# Designing a minibinder for a winged-helix domain

The binder covers a surface of helix, strands and loops, where nonpolar side chains lie among charged ones. This surface belongs to a ribonuclease R winged-helix domain-containing protein from Pseudomonadota, and the binder is a 92-residue helical miniprotein.

Target sequence: MGLAEHKREDRRLLILKALASENDYAISDMVIRSMLREYGHSESADTIRTDIAWLDEQGLVTSERVGVATVAIITDRGLDVANGHSIVPGVRRPRPGECNG

Starting binder: DADRERRRRQIEFLRKMFRQFFRLFVRRLRRSGISSDEEERLIEKARRQYQRVLRELRRAIERGDEEGAEKLVEEMYDKMEEFFDKLERRLQ

A model of the two together, with the target as the first chain:
């Protein structure tokens, strides 16, 4: 697996983990983008929106447009992936103990 | 009337988004390793900036100025990222 593919898979897991940690399970693309820079993912707005659309297509999030922002909302299946209870190709697997509450 | 309700939803969402940005700013600042005194000063400065931008955004939404609202959000994002880029360079 190449470096770019590994980064993409890591980024997607980080998006799910951030959503899982929010009280209402929802975060806008702009906040996600800013959060990801903290984890070494300095990505364009288009890349973040593409990741959200991909996650939506997999049933791991739903997305909606609210004014200027694209809001991602994690699904039950997305929570299973974020917590390591399910595996989806294209999303990095959490390490043991990484997501245990 | 539908337009009025849509604008209300947008304003409520923007308030939530700005709370998320503010929490993220504080978390990143605390992780940066600056002193407690400097942290408190910067958090208060950021709070004042957050309130100003939210007021401007609400006014833009109430006028139906979606382009202006988008510009304000992008500017806030850019300023926050520029701030942390400078802080990281200073601390390295």
């Amino acid at each position: 697996m190449g470096l770019a593919e590994h980064k993409r898979e890591d980024r997607r897991l980080l998006i799910l983990k951030a959503l899982a940690s929010e009280n209402d399970y929802a975060i806008s693309d702009m906040v996600i983008r800013s959060m990801l820079r903290e984890y070494g993912h300095s990505e364009s707005a288009d890349t973040i929106r593409t990741d959200i659309a991909w996650l939506d297509e997999q049933g791991l999030v739903t997305s909606e447009r609210v004014g200027v922002a694209t809001v991602a909302i994690i699904t039950d299946r997305g929570l299973d992936v974020a917590n390591g209870h399910s595996i989806v190709p294209g999303v990095r697997r959490p390490r043991p103990g990484e997501c245990n509450g | 009337d539908a337009d009025r309700e849509r604008r209300r939803r947008q304003i409520e969402f923007l308030r939530k988004m700005f709370r998320q940005f503010f929490r993220l700013f504080v978390r990143r600042l605390r992780r940066s390793g600056i002193s407690s005194d400097e942290e408190e000063r910067l958090i208060e400065k950021a709070r004042r900036q957050y309130q100003r931008v939210l007021r401007e955004l609400r006014r833009a939404i109430e006028r139906g100025d979606e382009e202006g609202a988008e510009k304000l959000v992008e500017e806030m994002y850019d300023k926050m990222e520029e701030f942390f880029d400078k802080l990281e360079r200073r601390l390295q």

All structures here are computed, and each change's effect is inferred from the predicted interface rather than measured. Every candidate carries replacements in the template, the best binder so far.

## Phe13Tyr

Phe13, in the binder's first helix, rests against target Ser28, Val66, Ala69 and Val71. The mutation is predicted to spare affinity, and the template stays. Tyrosine keeps only the two valine contacts, suggesting that the others are dispensable.

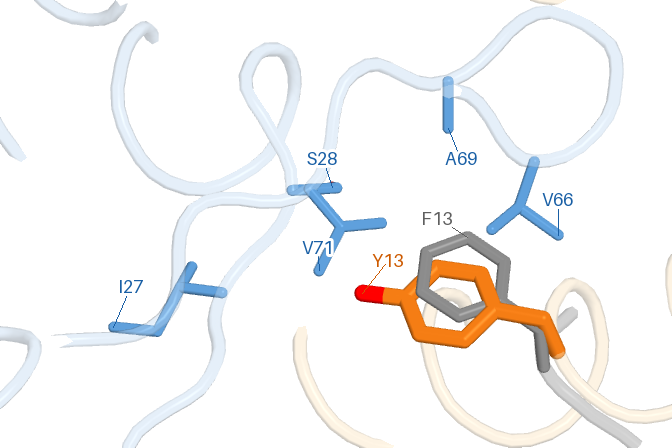
Phe13Tyr near target Ser28, Val66, Ala69 and Val71, with the old side chain gray, the new one orange and target residues blue. Throughout, dashed lines are the polar contacts of just the one model drawn; the description keeps to bonds found in a majority of the models.

## Arg28Val

Arg28, further along that helix, hydrogen-bonds to target Ser34 and lies against Glu38. With valine, predicted binding goes up, making this the template. Valine still touches target Glu38, while binder Phe84 and Glu88 now engage target Arg37. The gain may come from these new contacts more than from valine itself.

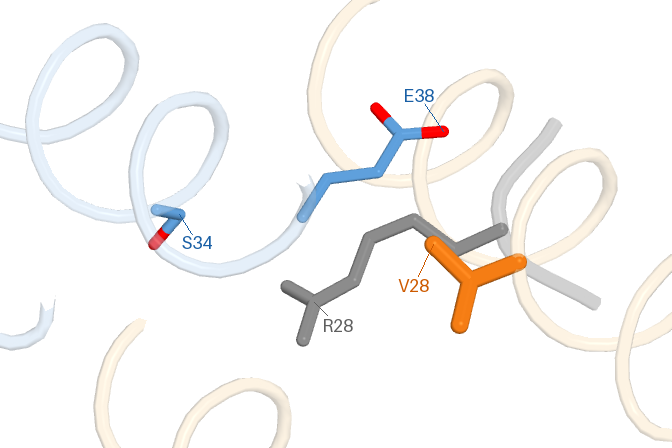
Arg28Val beside target Ser34 and Glu38.

## Leu24Ala, Glu70Gly and Val73Ala

Leu24 covers target Ser34 and Met35; in the binder's third helix, Glu70 meets target Val68 and Val73 meets Met30. Once all three shrink, binding is expected to fall sharply. The binder has no reliable predicted placement. Lost nonpolar surface and a helix loosened by glycine are both plausible causes.

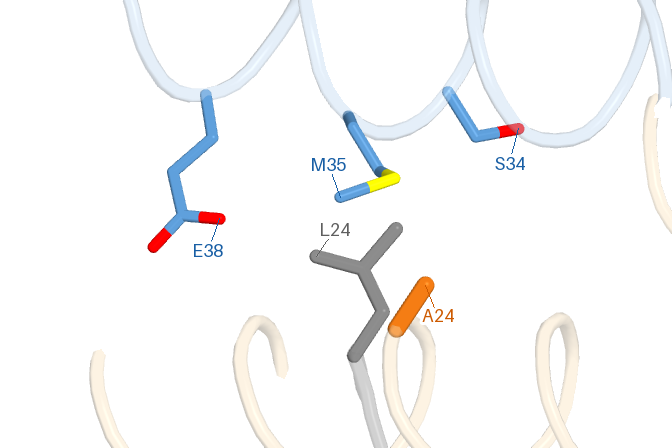
Leu24Ala beside target Ser34, Met35 and Glu38.

## Phe21Ser, Tyr77Phe and Phe84Leu

Phe21 contacts target Met30, Val31 and Ser34. Tyr77 touches target Met30 and hydrogen-bonds to Arg33, while Phe84 meets target Ser34 and Arg37. These mutations severely compromise predicted affinity. Serine makes no lasting contact, phenylalanine shifts to target Met30 and Val31, and leucine only grazes Arg37. Reduced aromatic coverage of the target helix probably contributes.

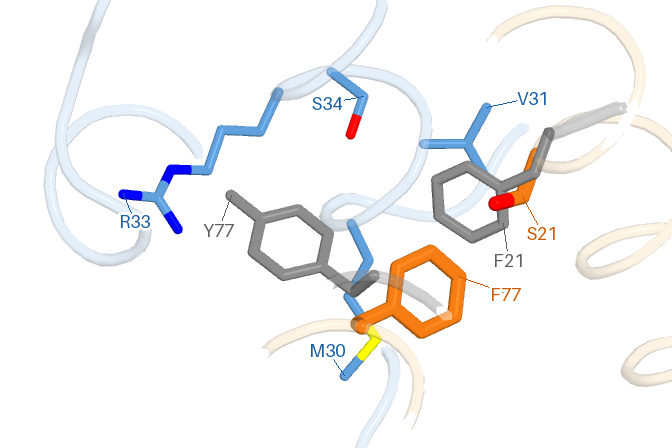
Tyr77Phe and Phe21Ser near target Met30, Val31, Arg33 and Ser34.

## Lys16Arg, Val28Trp and Arg31Tyr

Lys16 pairs with target Asp24 and hydrogen-bonds to the Ala26 backbone. Val28 touches target Glu38, with which Arg31 forms a salt bridge. Predicted binding drops far below the template's. Arginine keeps the Asp24 pairing without the backbone bond, tryptophan spans target Arg37 and Glu38, and tyrosine cannot supply the lost charge. Added bulk apparently fails to replace polar contacts.

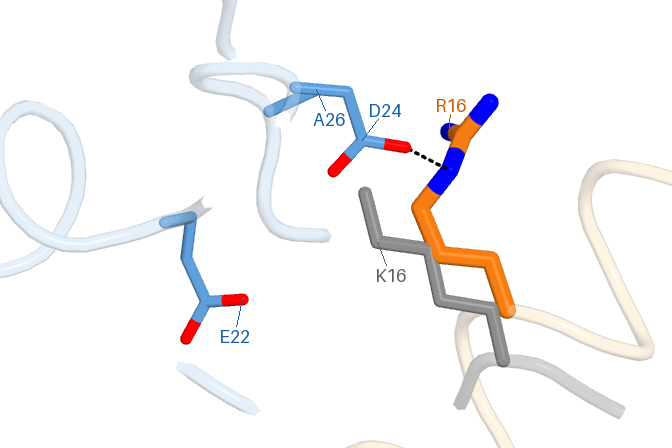
Lys16Arg near target Glu22, Asp24 and Ala26.

## Gln10Glu, Phe13Val and Arg63Ala

Phe13 lies on target Val66, Ala69 and Val71, while neither Gln10 nor Arg63, in the second helix, holds a steady contact. Binding is expected to increase, and all three replacements are carried forward. Glu10 reaches target Val66 and Gly67, Val13 touches Val66, and Ala63 remains unengaged. Binder Arg9 regains a salt bridge to target Glu64. This end of the first helix may fit better, though no single replacement can be credited.

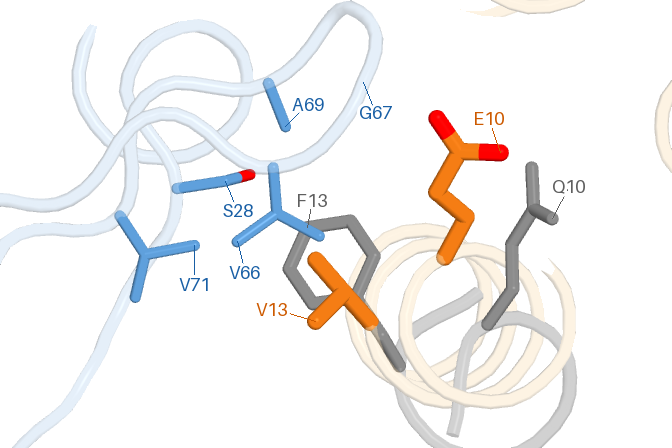
Phe13Val and Gln10Glu near target Ser28, Val66, Gly67, Ala69 and Val71.

## Val13Phe, Arg31Ala and Phe84Asp

Val13 touches target Val66, Arg31 pairs with target Glu38, and Phe84 covers Arg37 and Glu38. The mutations greatly weaken predicted affinity. Phenylalanine recovers its broad contacts, but alanine loses the salt bridge and aspartate sits near target Glu38. Removing a positive charge and adding a negative one likely disfavors that acidic neighbor.

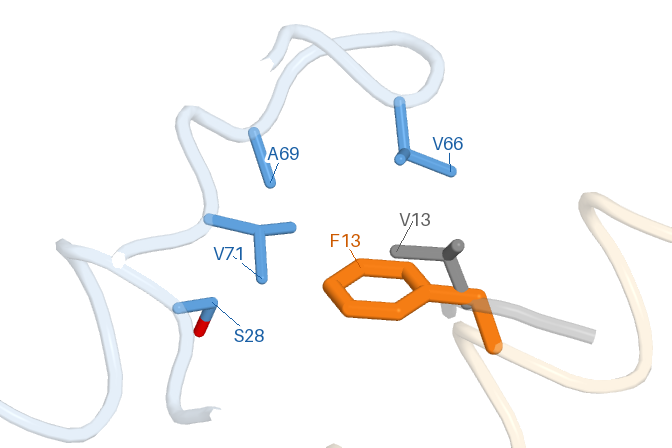
Val13Phe near target Ser28, Val66, Ala69 and Val71.

## Phe84Asn

Here only the ring covering target Arg37 and Glu38 is replaced. Predicted binding goes steeply down. Asparagine finds no steady partner, and binder Val28 leaves target Glu38. Since asparagine is neutral, losing the ring is costly even without repulsion. The ring may cover the charged side chains' carbon stems or brace the binder's helices.

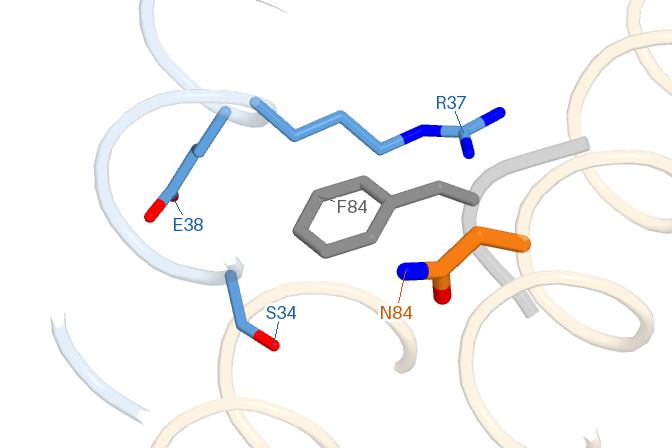
Phe84Asn near target Ser34, Arg37 and Glu38.

## Lys16Glu, Val28Ala and Tyr77Phe

Lys16 engages target Asp24 and Ala26, and Val28 touches target Glu38. Tyr77 lies across target Met30, Arg33 and Ser34, hydrogen-bonding to Arg33. Binding is expected to decrease greatly. Glutamate faces acidic target Glu22 and Asp24, alanine scarcely reaches Glu38, and phenylalanine keeps only its packing against Met30 and Arg33. Charge repulsion is a likely contributor.

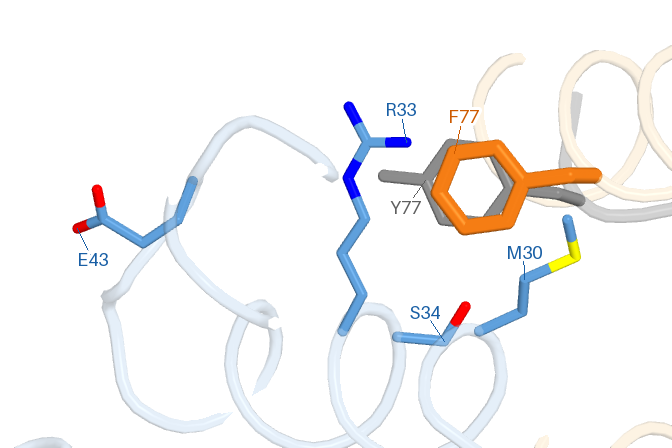
Tyr77Phe near target Met30, Arg33, Ser34 and Glu43.

## Leu14Gln, Arg27Ile and Val73Lys

Leu14 and Val73 both touch target Val68, while Arg27 pairs with target Glu38. The mutations badly compromise predicted affinity. Glutamine and isoleucine disengage. Lysine pairs with target Asp29, touches Met30 and bonds to the Val68 backbone, but approaches positively charged Arg49. Its new contacts seemingly cannot offset the repulsion and the losses elsewhere.

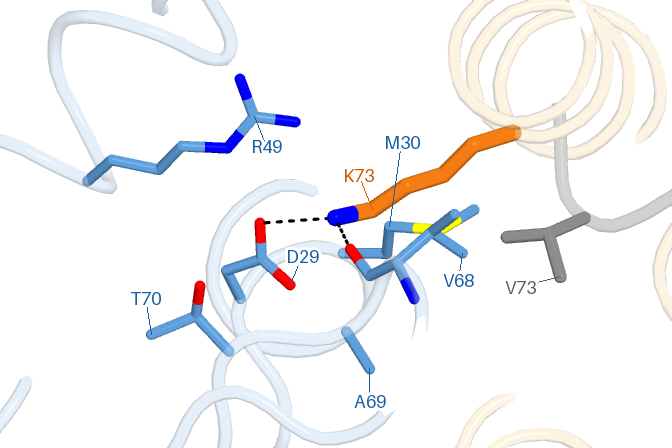
Val73Lys near target Asp29, Met30, Arg49 and Val68.

## Arg9Lys, Tyr77Phe and Phe84Leu

Arg9 pairs with target Glu64 and touches Val66, while Tyr77 and Phe84 line the target helix from Met30 to Glu38. Predicted binding is far below the template's. Lysine preserves both contacts, but Phe77 retains only target Met30 and Leu84 loses its hold. This points toward the aromatic positions.

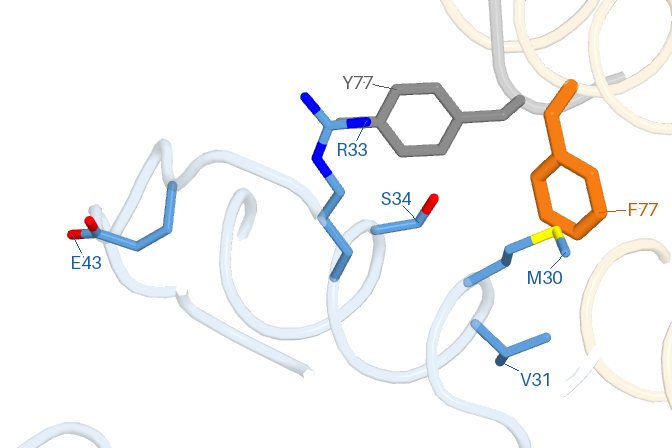
Tyr77Phe near target Met30, Val31, Arg33 and Ser34.

## Met80Ile

Met80, in the third helix, only brushes target Ser34. With isoleucine, binding is expected to decrease. The local contact is equally faint and does not explain the result. Binder Val73 and Phe84 each lose a contact, so the branched side chain may shift the helix.

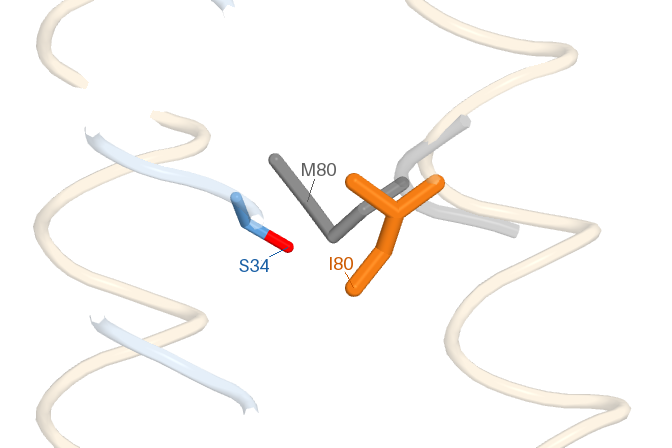
Met80Ile beside target Ser34.

## Tyr77Phe

Tyr77 spans target Met30, Arg33 and Ser34 and hydrogen-bonds to Arg33. This mutation alone lowers predicted affinity, though less than the combinations containing it. Phenylalanine touches only target Arg33, without the hydrogen bond. The hydroxyl may help seat the ring across the target helix.

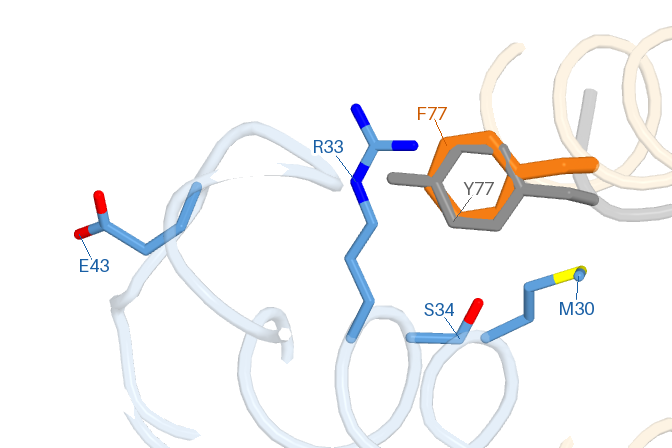
Tyr77Phe near target Met30, Arg33, Ser34 and Glu43.

## Phe84Met, Asp85Asn and Glu88Gln

Phe84 covers target Arg37 and Glu38, while Asp85 and Glu88 both form salt bridges with that arginine. Predicted binding falls a long way. Methionine keeps the packing, but asparagine offers only a hydrogen bond and glutamine hardly reaches target Arg37. Neutralizing both acids is a plausible cause, although the ring is lost too.

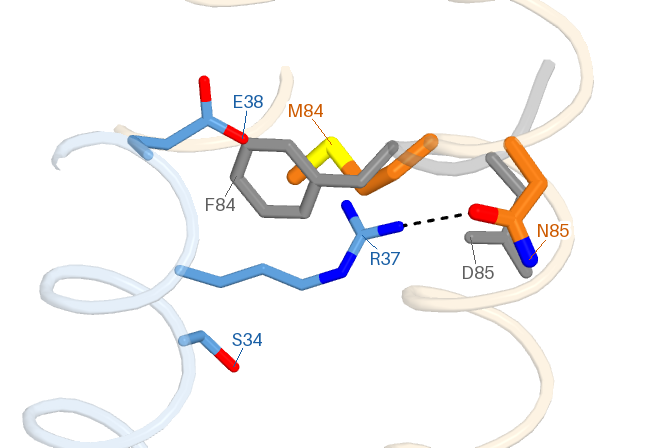
Phe84Met and Asp85Asn near target Ser34, Arg37 and Glu38.

## Leu24Val, Val28Arg and Glu66Gln

Leu24 rests on target Ser34 and Met35, Val28 touches target Glu38, and binder Glu66 skims target Val68. Binding is expected to increase, and this candidate becomes the template. Val24 keeps target Met35, Arg28 lies against Glu38, and Gln66 brushes Gly67 and Val68.

Binder Glu74 now pairs with target Arg33 as Tyr77 loses its hydrogen bond there, and binder Gln20 reaches target Ile27. These shifts may explain the gain. Arginine's return also suggests that the preference at position 28 depends on its surroundings.

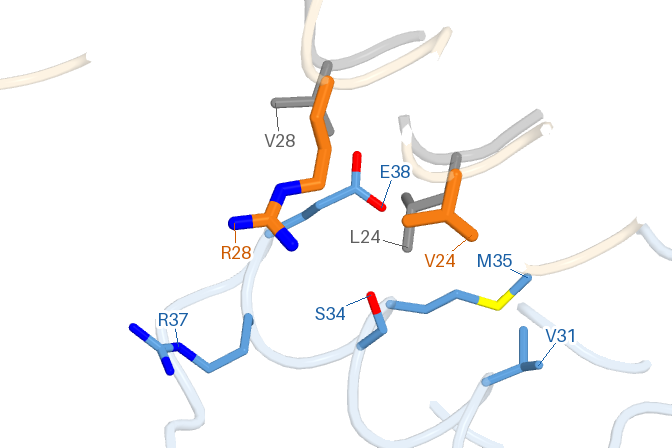
Leu24Val and Val28Arg near target Ser34, Met35, Arg37 and Glu38.

## Glu70Gln

Glu70 forms a salt bridge with target Arg65. The mutation leaves predicted affinity about level, and the template stays. Glutamine settles against target Val68 instead, so the salt bridge appears replaceable.

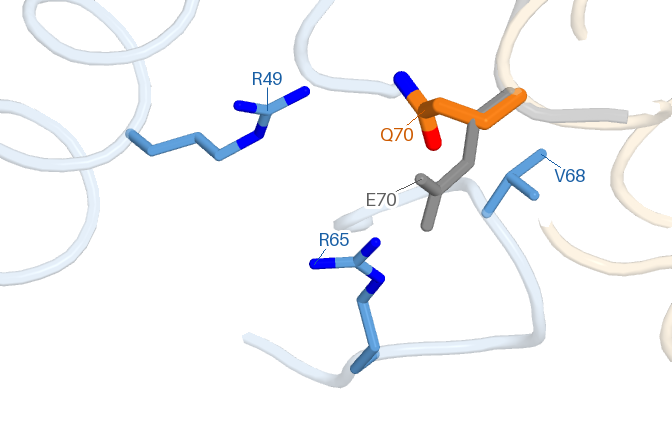
Glu70Gln near target Arg49, Arg65 and Val68.

## Arg23Pro

Arg23, in the first helix, pairs with target Glu22. With proline, predicted binding goes down. The salt bridge disappears, and binder Gln20, Phe21 and Arg28 each lose a contact. Proline lacks a backbone amide hydrogen, so it probably distorts the helix as well as removing a charge.

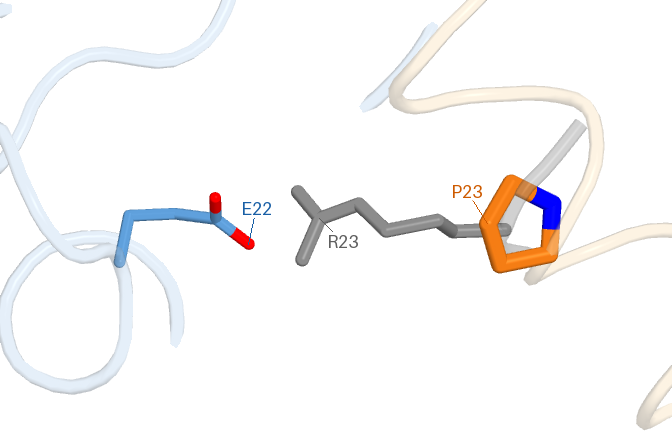
Arg23Pro beside target Glu22.

## What the target asks of a binder

The best design carries Gln10Glu, Phe13Val, Leu24Val, Arg63Ala and Glu66Gln, with Arg28 restored. Its interface is confidently modelled, and its predicted binding is far better than the starting binder's.

Final binder: DADRERRRREIEVLRKMFRQFFRVFVRRLRRSGISSDEEERLIEKARRQYQRVLRELRRAIEAGDQEGAEKLVEEMYDKMEEFFDKLERRLQ

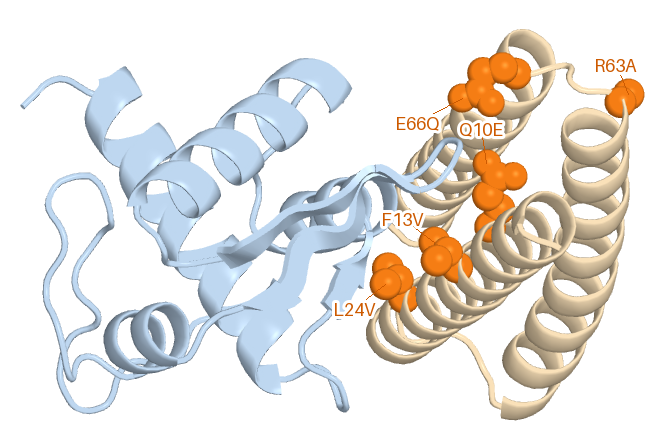
The final complex, with the target pale blue, the binder pale orange and side chains that differ from the start as orange spheres.

The predictions favor aromatic coverage of the target helix around Met30 and Ser34, supplied by binder Phe21 and Tyr77. They also favor keeping Met80 and Phe84, although neither makes a steady target contact in the final model. Valines suffice at binder positions 13, 24 and 73, facing target Val66, Met35 and Met30 respectively.

Around this center, the predictions favor complementary charges, mostly on the evidence of combined replacements. Positive binder residues meet the target's acids: Arg9 with Glu64, Lys16 with Asp24, Arg23 with Glu22, and Arg27 and Arg31 with Glu38. Acidic binder residues meet its arginines: Glu74 with Arg33, and Glu81 and Asp85 with Arg37. Binder Lys16 and Gln20 also hydrogen-bond to the target's Ala26 backbone.

The models disfavor acids facing target Asp24 or Glu38, neutralizing the partners of Arg37, removing the hydroxyl of binder Tyr77, shrinking several interface side chains at once, and placing proline within the first helix.